# A minibinder for a Pseudonocardia CBS domain-containing protein

The target was a CBS domain-containing protein from Pseudonocardia.

Target sequence: MRVQDVMRRAGTVEAGMPIPTASAVLAARGDEVAPVADSSGRLVGVVTRGDLAGPVLPNGWQLELDPEAVVAAVMTHRPVVVRPGDDLGAVVSLMRTRALPAVAVGDGARVVGVLLLADAARAVDPVGR

Starting binder sequence: SPLDLAIRAAANGDREEAMKYLEEFMEEVKGDPELSEIAEAVAGYLRHEKFGIVRIVLKRVFQ

Computed backbone of the complex, before any changes:
Amino acid sequence: MRVQDVMRRAGTVEAGMPIPTASAVLAARGDEVAPVADSSGRLVGVVTRGDLAGPVLPNGWQLELDPEAVVAAVMTHRPVVVRPGDDLGAVVSLMRTRALPAVAVGDGARVVGVLLLADAARAVDPVGR
Amino acid sequence: SPLDLAIRAAANGDREEAMKYLEEFMEEVKGDPELSEIAEAVAGYLRHEKFGIVRIVLKRVFQ
């Protein structure tokens, strides 16, 4: 299997975009995840709809985010970039070793999608549970 | 304090330094199961480089 077989194709959001705006954009697109770009268009992170909803602590407490908070406050920073044609098993091993919940997928500077560890791990486990 | 240093390290995006101070802080709260569980969740966020969330939780819960 290759990264492109499991990755999610998604358009970017800006790191400085207000969280409610970013959540609405992802919902309108039907995207669960997006690469995050800075104002110059550089990839700076990856964010999920769950991230934008805010953290839920182990005691069940949902922390309310500052209404002025932006995507950068909840995104995964410094995304690793992999290629669409990379071997999925090798990328899962990398993600586990580096504790990466997501990686961006691209060719050079161009981002074409996002690979989530949860999706990738399920795909490489052929026996299920 | 280890808490203040962890918050500053997270603000700088320094995962290793922030983890060092967070681990010191976890020793300070280890006698409280609820605070320890929340601190472990923060360690998870930090391992995933969610530096903003780390700062938010540390400030809101422990300051």

Every structure and binding outcome described here came from computation rather than experiment.

## The binder's third helix and the loop beyond it

The A41S replacement was predicted to preserve the affinity of the starting binder, which served as the working design. In the binder's third helix, A41 had rested against the target's P58, and serine did likewise, while the binder's V57 picked up the target's P55. A proline ring offers a hydroxyl no conventional hydrogen-bond partner, which may be why serine added nothing. The alanine stayed.

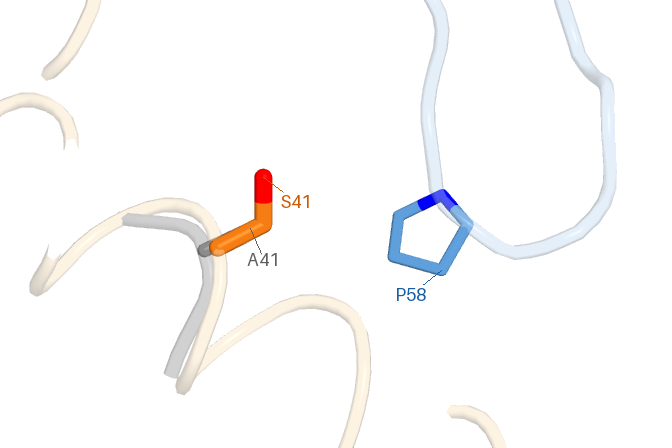
A41S beside the target's P58, with the old side chain in gray, the new one in orange and target residues in blue. The close-ups each come from a single predicted structure, whose polar contacts are dashed; the text follows the consensus of the predictions, so the two can differ.

With G13P, A41V, Y45E and V61A made together, the binder was expected to grip more loosely than the working design. The binder's loop residue G13 had grazed the target's R78, Y45 had lain at the edge of the target's P55 and V56, and V61 had met the target's W61. The mutant could not be placed reliably. Introducing a charge and trimming a valine along this greasy stretch may have hurt, but no single replacement could be blamed, and none was kept.

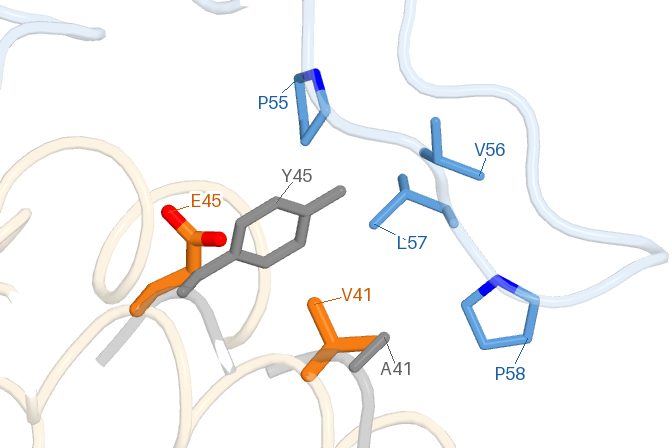
A41V and Y45E near the target's P55, V56, L57 and P58.

Predicted binding after R47F was weaker. The binder's R47, in the third helix, had only brushed the target's A99, and the phenylalanine mutant had no dependable bound structure. So faint a contact did not explain the loss, and arginine was retained.

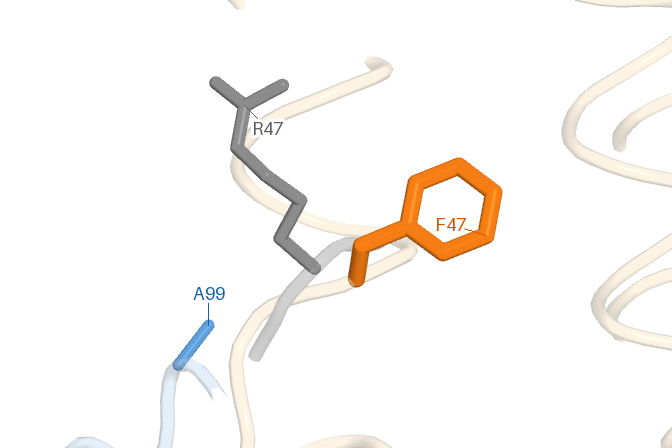
R47F, overlaid on the earlier design's pose, near the target's A99.

The combination of D4S, I38A, E49G and F51Y was predicted to be roughly neutral, a doubtful result because the mutant's position on the target was uncertain. The binder's D4, in the first helix, had made no steady contact, but I38 had lain against the target's L57 and F51 against its H77. The binder's E49 had formed a backbone-to-backbone hydrogen bond with that histidine and a salt bridge with the target's R78. The tie was poor evidence that these contacts were dispensable, and the working design stood.

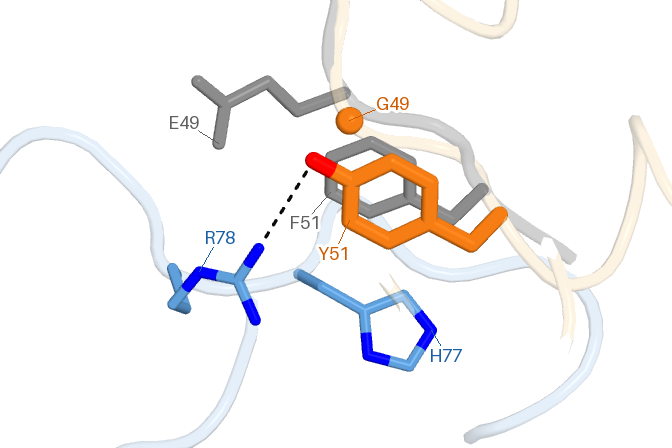
E49G and F51Y beside the target's H77 and R78.

Together, A41L, K50Y, G52I and I56V compromised predicted affinity, and were discarded. The binder's loop residue K50 had formed a salt bridge with the target's D51 and a hydrogen bond with its T76. In the binder's fourth helix, G52 had skimmed the target's A73 and H77, and I56 its L63, L65 and A73. No convincing complex emerged. Tyrosine cannot supply lysine's charge, and isoleucine needs room that glycine does not, but these possible causes could not be separated.

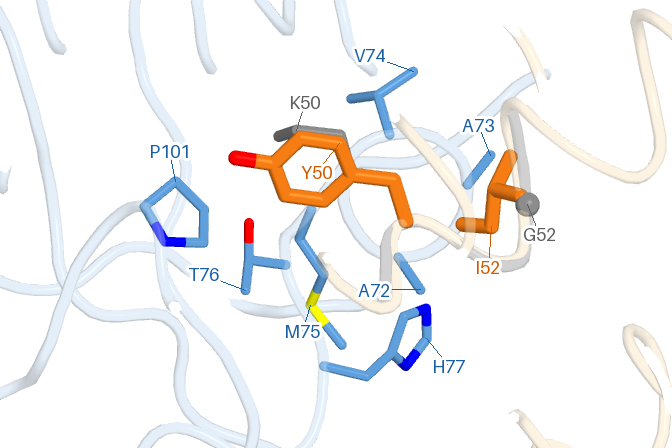
K50Y and G52I, overlaid on the earlier design's pose, with the target's A72 through H77 and P101.

Once H48Q was made, the binder was predicted to hold the target more tightly, and this mutant became the working design. At the end of the third helix, the binder's H48 had leaned on the target's P101, whereas glutamine made only glancing contact with P101 and T76. The binder's K50 also lost its hydrogen bond to T76, though it stayed against that residue. A flexible amide may have fitted more easily than a rigid ring, but the contacts themselves did not account for the gain.

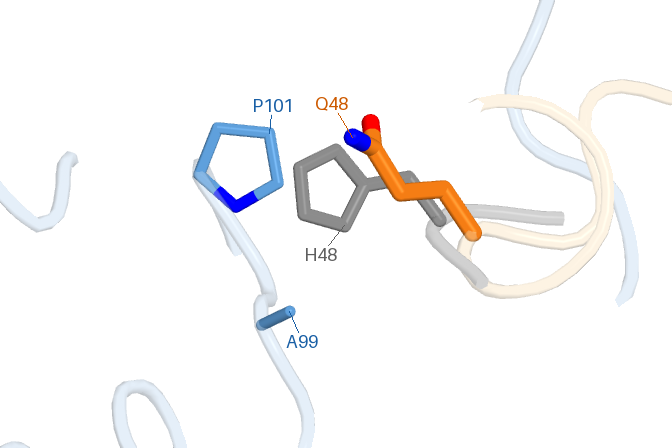
H48Q near the target's A99 and P101.

## The target's loops around L57 and H77

Computed binding after I38T was about the same. The binder's I38 had nestled against the target's L57, and the smaller, more polar threonine only skirted L57 and P58. The binder's V61 now reached L57, perhaps making up the difference. With nothing gained, isoleucine remained.

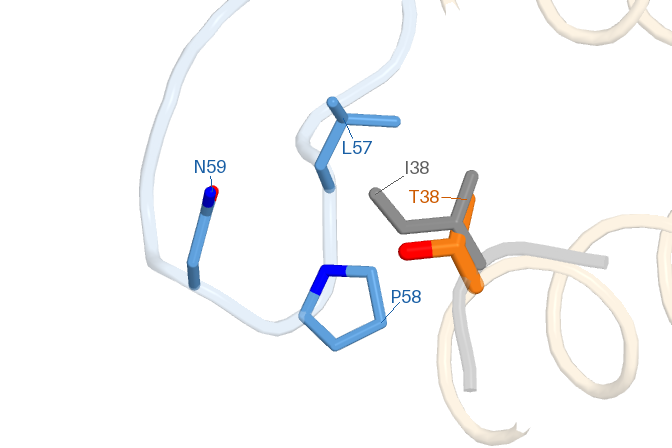
I38T beside the target's L57, P58 and N59.

K50R was predicted to be detrimental relative to the working design. The binder's lysine had paired with the target's D51 while lying along its T76, and the arginine mutant found no trustworthy placement. Because arginine keeps the positive charge, this site probably also depended on shape: a broad, flat guanidinium group may not fit where lysine's compact tip did. Lysine was kept.

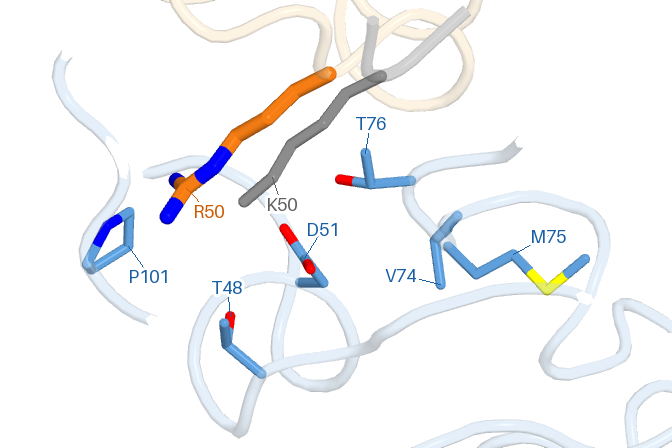
K50R among the target's T48, D51, V74, M75, T76 and P101.

The G13E replacement left predicted affinity essentially intact. In the working design, the backbone of the binder's G13 had hydrogen-bonded to the target's R78, while the glutamate bonded to the target's H77 instead. This looked like an even exchange of polar contacts, and it was not carried forward.

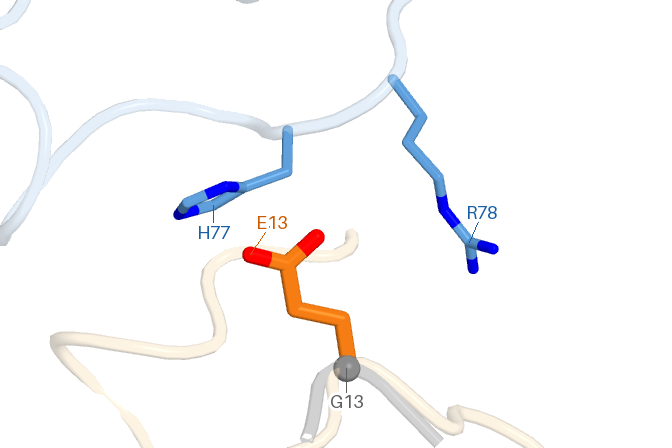
G13E beside the target's H77 and R78.

With E34V, E37G, Y45A and K50H, the modelled grip was looser than that of the working design. Along the binder's third helix, E34 had hydrogen-bonded to the target's N59, E37 had rested on its P58, and Y45 on its P55. The mutant, whose binding geometry was unresolved, shortened all those side chains and put a mostly uncharged histidine in place of the lysine facing the target's D51. Any of these changes could have contributed, and the set was dropped.

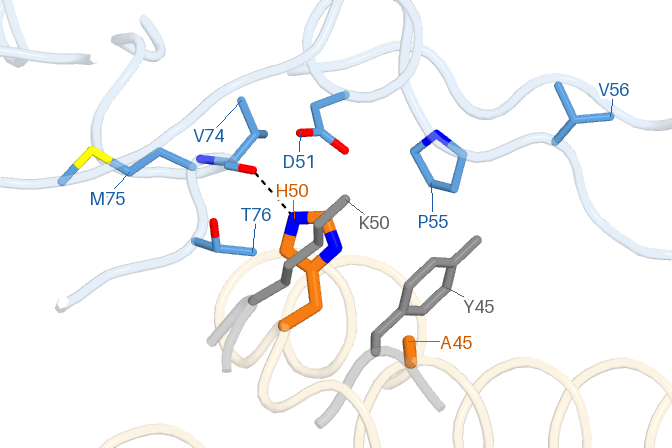
K50H and Y45A with the target's D51, P55, V56, V74, M75 and T76.

Predicted binding after K50Y alone was far weaker. No credible complex was found once a bulky, neutral ring displaced the binder's lysine from between the target's D51 and T76. Taken with the arginine mutant, this suggested that the site needed both a positive charge and a slender side chain. K50 again stayed.

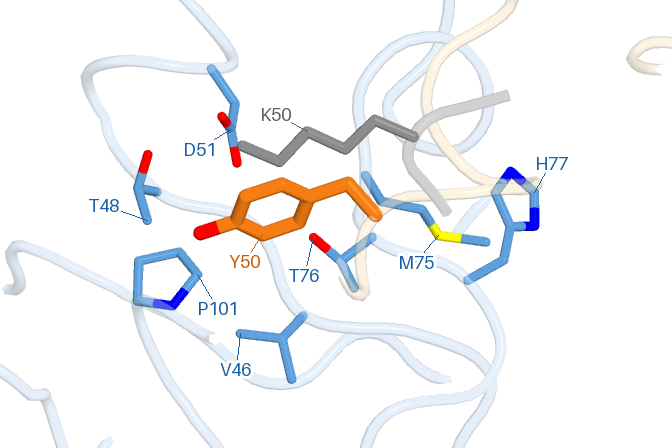
K50Y, overlaid on the earlier design's pose, with the target's V46, T48, D51, M75, T76, H77 and P101.

## The target's stretch from P55 to L65

E34L was likely neutral for binding, by prediction, and was not adopted. The binder's E34 had both touched and hydrogen-bonded to the target's N59, and leucine kept the touch without the bond. Hydrogen bonds near the rim of an interface compete with water, which could explain why this one seemed worth so little.

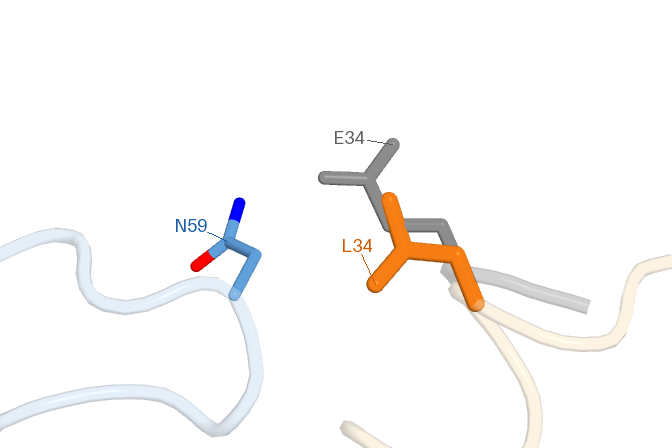
E34L beside the target's N59.

The R60E replacement spared predicted affinity despite reversing a charge. In the fourth helix, the binder's R60 had donated a hydrogen bond to the backbone of the target's E64. Glutamate could not do so and settled against the target's L63, while the binder's Y45 lost its contact with the target's P55. A positive charge seemed unnecessary here, but the working design was unchanged.

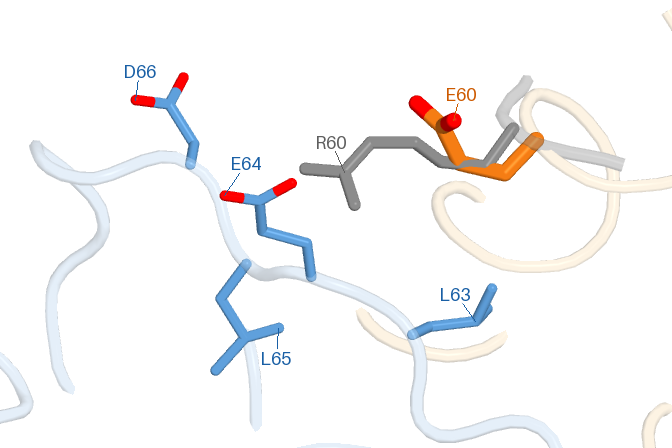
R60E near the target's L63, E64, L65 and D66.

Once V57R was made, the binder was expected to hold the target less firmly. The binder's V57, also in the fourth helix, had sat against the target's L57 and L63, and the mutant gave no reliable bound arrangement. A long, charged side chain was probably a poor match for these leucines, which could not compensate it for shedding water. Valine was retained.

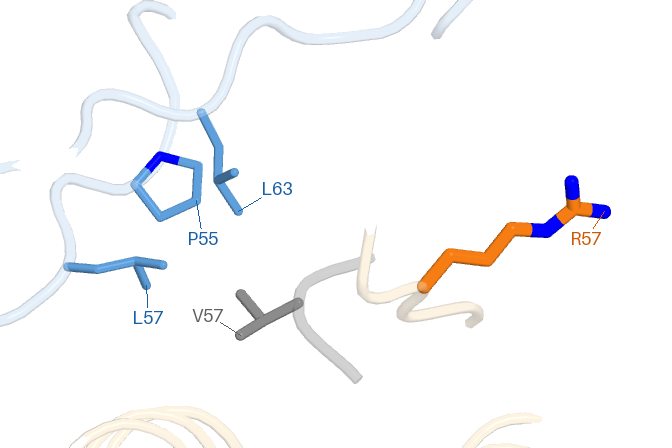
V57R, overlaid on the earlier design's pose, with the target's P55, L57 and L63.

## The surface around the target's H77 and P58

Binding after G13K, E49N, I53L and R60Q was predicted to be far stronger, and this mutant became the working design. The binder's K13 kept glycine's backbone hydrogen bond to the target's R78 and added side-chain contact with its H77. The binder's N49 preserved the backbone pairing with H77, lay against that residue and made a further hydrogen bond to its backbone, a role that suits asparagine's short amide.

The binder's L53 copied isoleucine, touching the target's P55 and V74 and pairing with the backbone of its A73. The binder's Q60 kept the bond to the backbone of the target's E64 and pressed closer to that residue. Elsewhere, the binder's I38 moved from the target's L57 to its W61 and the binder's I56 reached the target's L65, while the E34 hydrogen bond to the target's N59 and the K50 contact with its T76 lapsed. The closer fit around H77 was a plausible source of the gain, but the credit belonged to the whole set.

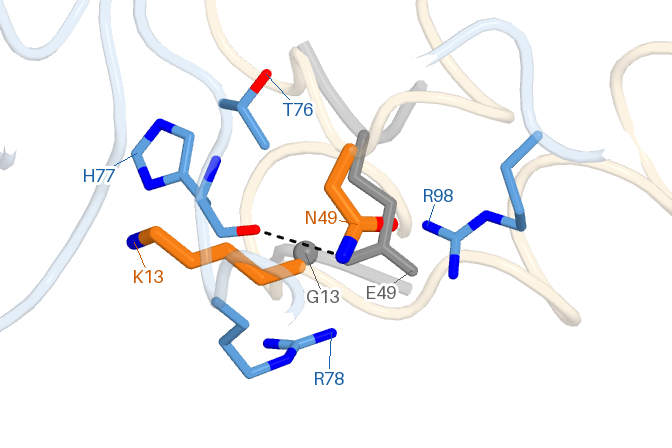
E49N and G13K with the target's T76, H77, R78 and R98.

A41L was predicted to be beneficial relative to the working design, and was carried forward. Where the binder's alanine had touched the target's P58, leucine reached the target's L57, probably burying more nonpolar surface. The binder's K50 and L53 drew against the target's D51, and K50 regained its T76. In exchange, the binder's I38 and I56 left the target's W61 and L65, and L53 lost its backbone bond to the target's A73. A41L had earlier appeared in a weaker-predicted mutant alongside K50Y, a reminder that a group of replacements can conceal a useful one.

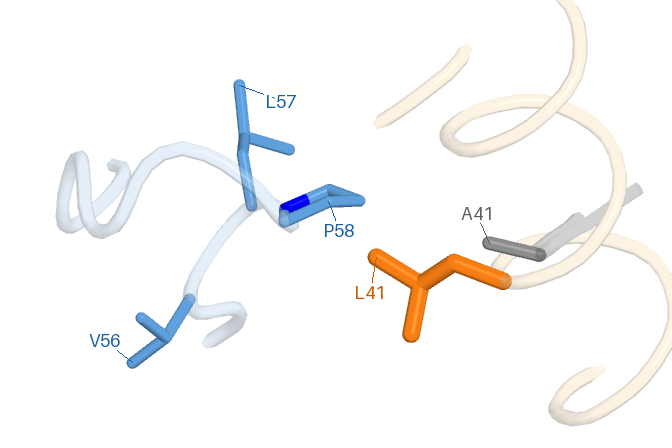
A41L beside the target's V56, L57 and P58.

The K13Y, E37D, N49A and V61L replacements together sharply reduced predicted affinity, and were not kept. The binder's Y13 still touched the target's H77 but lost the backbone bond to its R78, and the binder's A49 retained only the backbone pairing with H77. The binder's D37 and L61 maintained contact with the target's P58 and L57, respectively. The binder's I56 regained the target's L65, while L53 left its D51. Loss of polar contacts around H77 and R78 seemed the likeliest cause, though no replacement was tested alone.

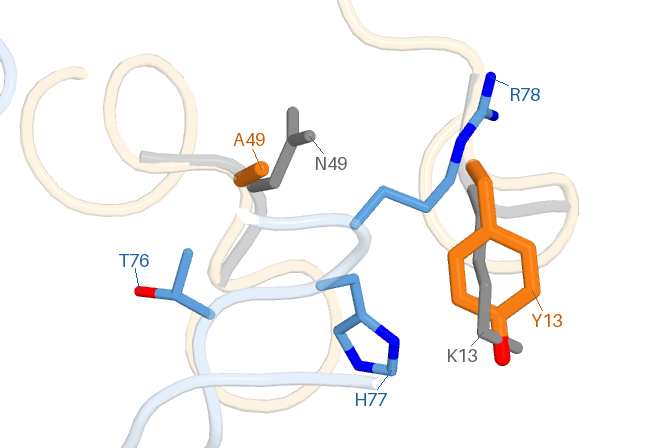
N49A and K13Y with the target's T76, H77 and R78.

With L41W, the predicted grip was looser than that of the working design, so leucine stayed. The binder's tryptophan lay against the target's P58 rather than its L57. The binder's V57 gained L57, but I38 lost the target's P58, V61 its L57, and L53 its D51. The large ring apparently disturbed its neighbors, suggesting a space that alanine and serine underfilled and tryptophan overfilled.

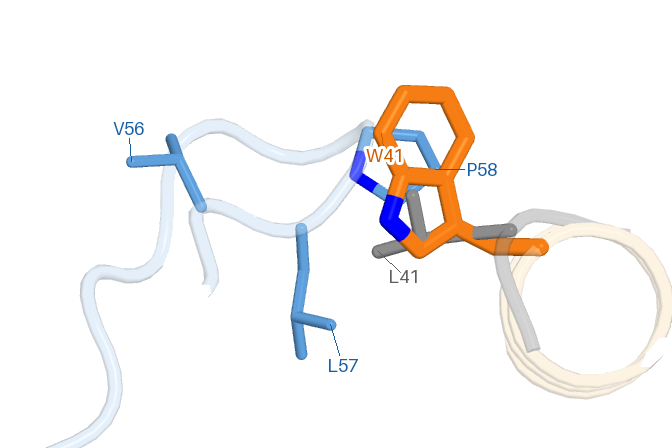
L41W beside the target's V56, L57 and P58.

## The whole interface

The best design carried G13K, A41L, H48Q, E49N, I53L and R60Q. It was predicted to bind far better than the starting binder, with a confidently modelled interface.

Final binder sequence: SPLDLAIRAAANKDREEAMKYLEEFMEEVKGDPELSEIAELVAGYLRQNKFGLVRIVLKQVFQ

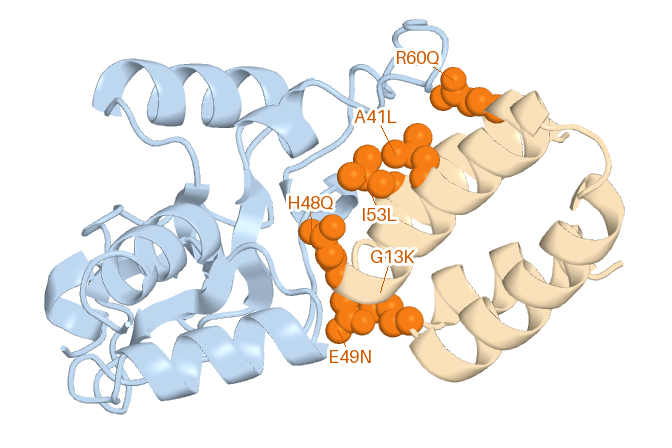
The final complex, with the target in pale blue, the binder in pale orange and side chains that differ from the start as orange spheres.

The predictions favored a binder that combined precise polar contacts with a well-fitted nonpolar face. Lysine at binder position 50, paired with the target's D51, was the clearest requirement. Beside it, glutamine was preferred to histidine at 48, and its backbone bonded to the target's T76 in the final model. The binder's N49, K13 and F51 gathered around the target's H77, with the amide and the lysine supported only as part of a group.

Against the target's P55, L57, P58, L63 and V74, the predictions favored moderate hydrophobic side chains, especially leucine at binder position 41 and valine at 57, accompanied by I38, Y45, L53 and V61. Binder positions 34 and 60 tolerated quite different chemistry. The choices to avoid were arginine or tyrosine at 50, arginine at 57, tryptophan at 41, phenylalanine at 47 and, less certainly, anything that stripped hydrogen bonds from the target's H77 and R78.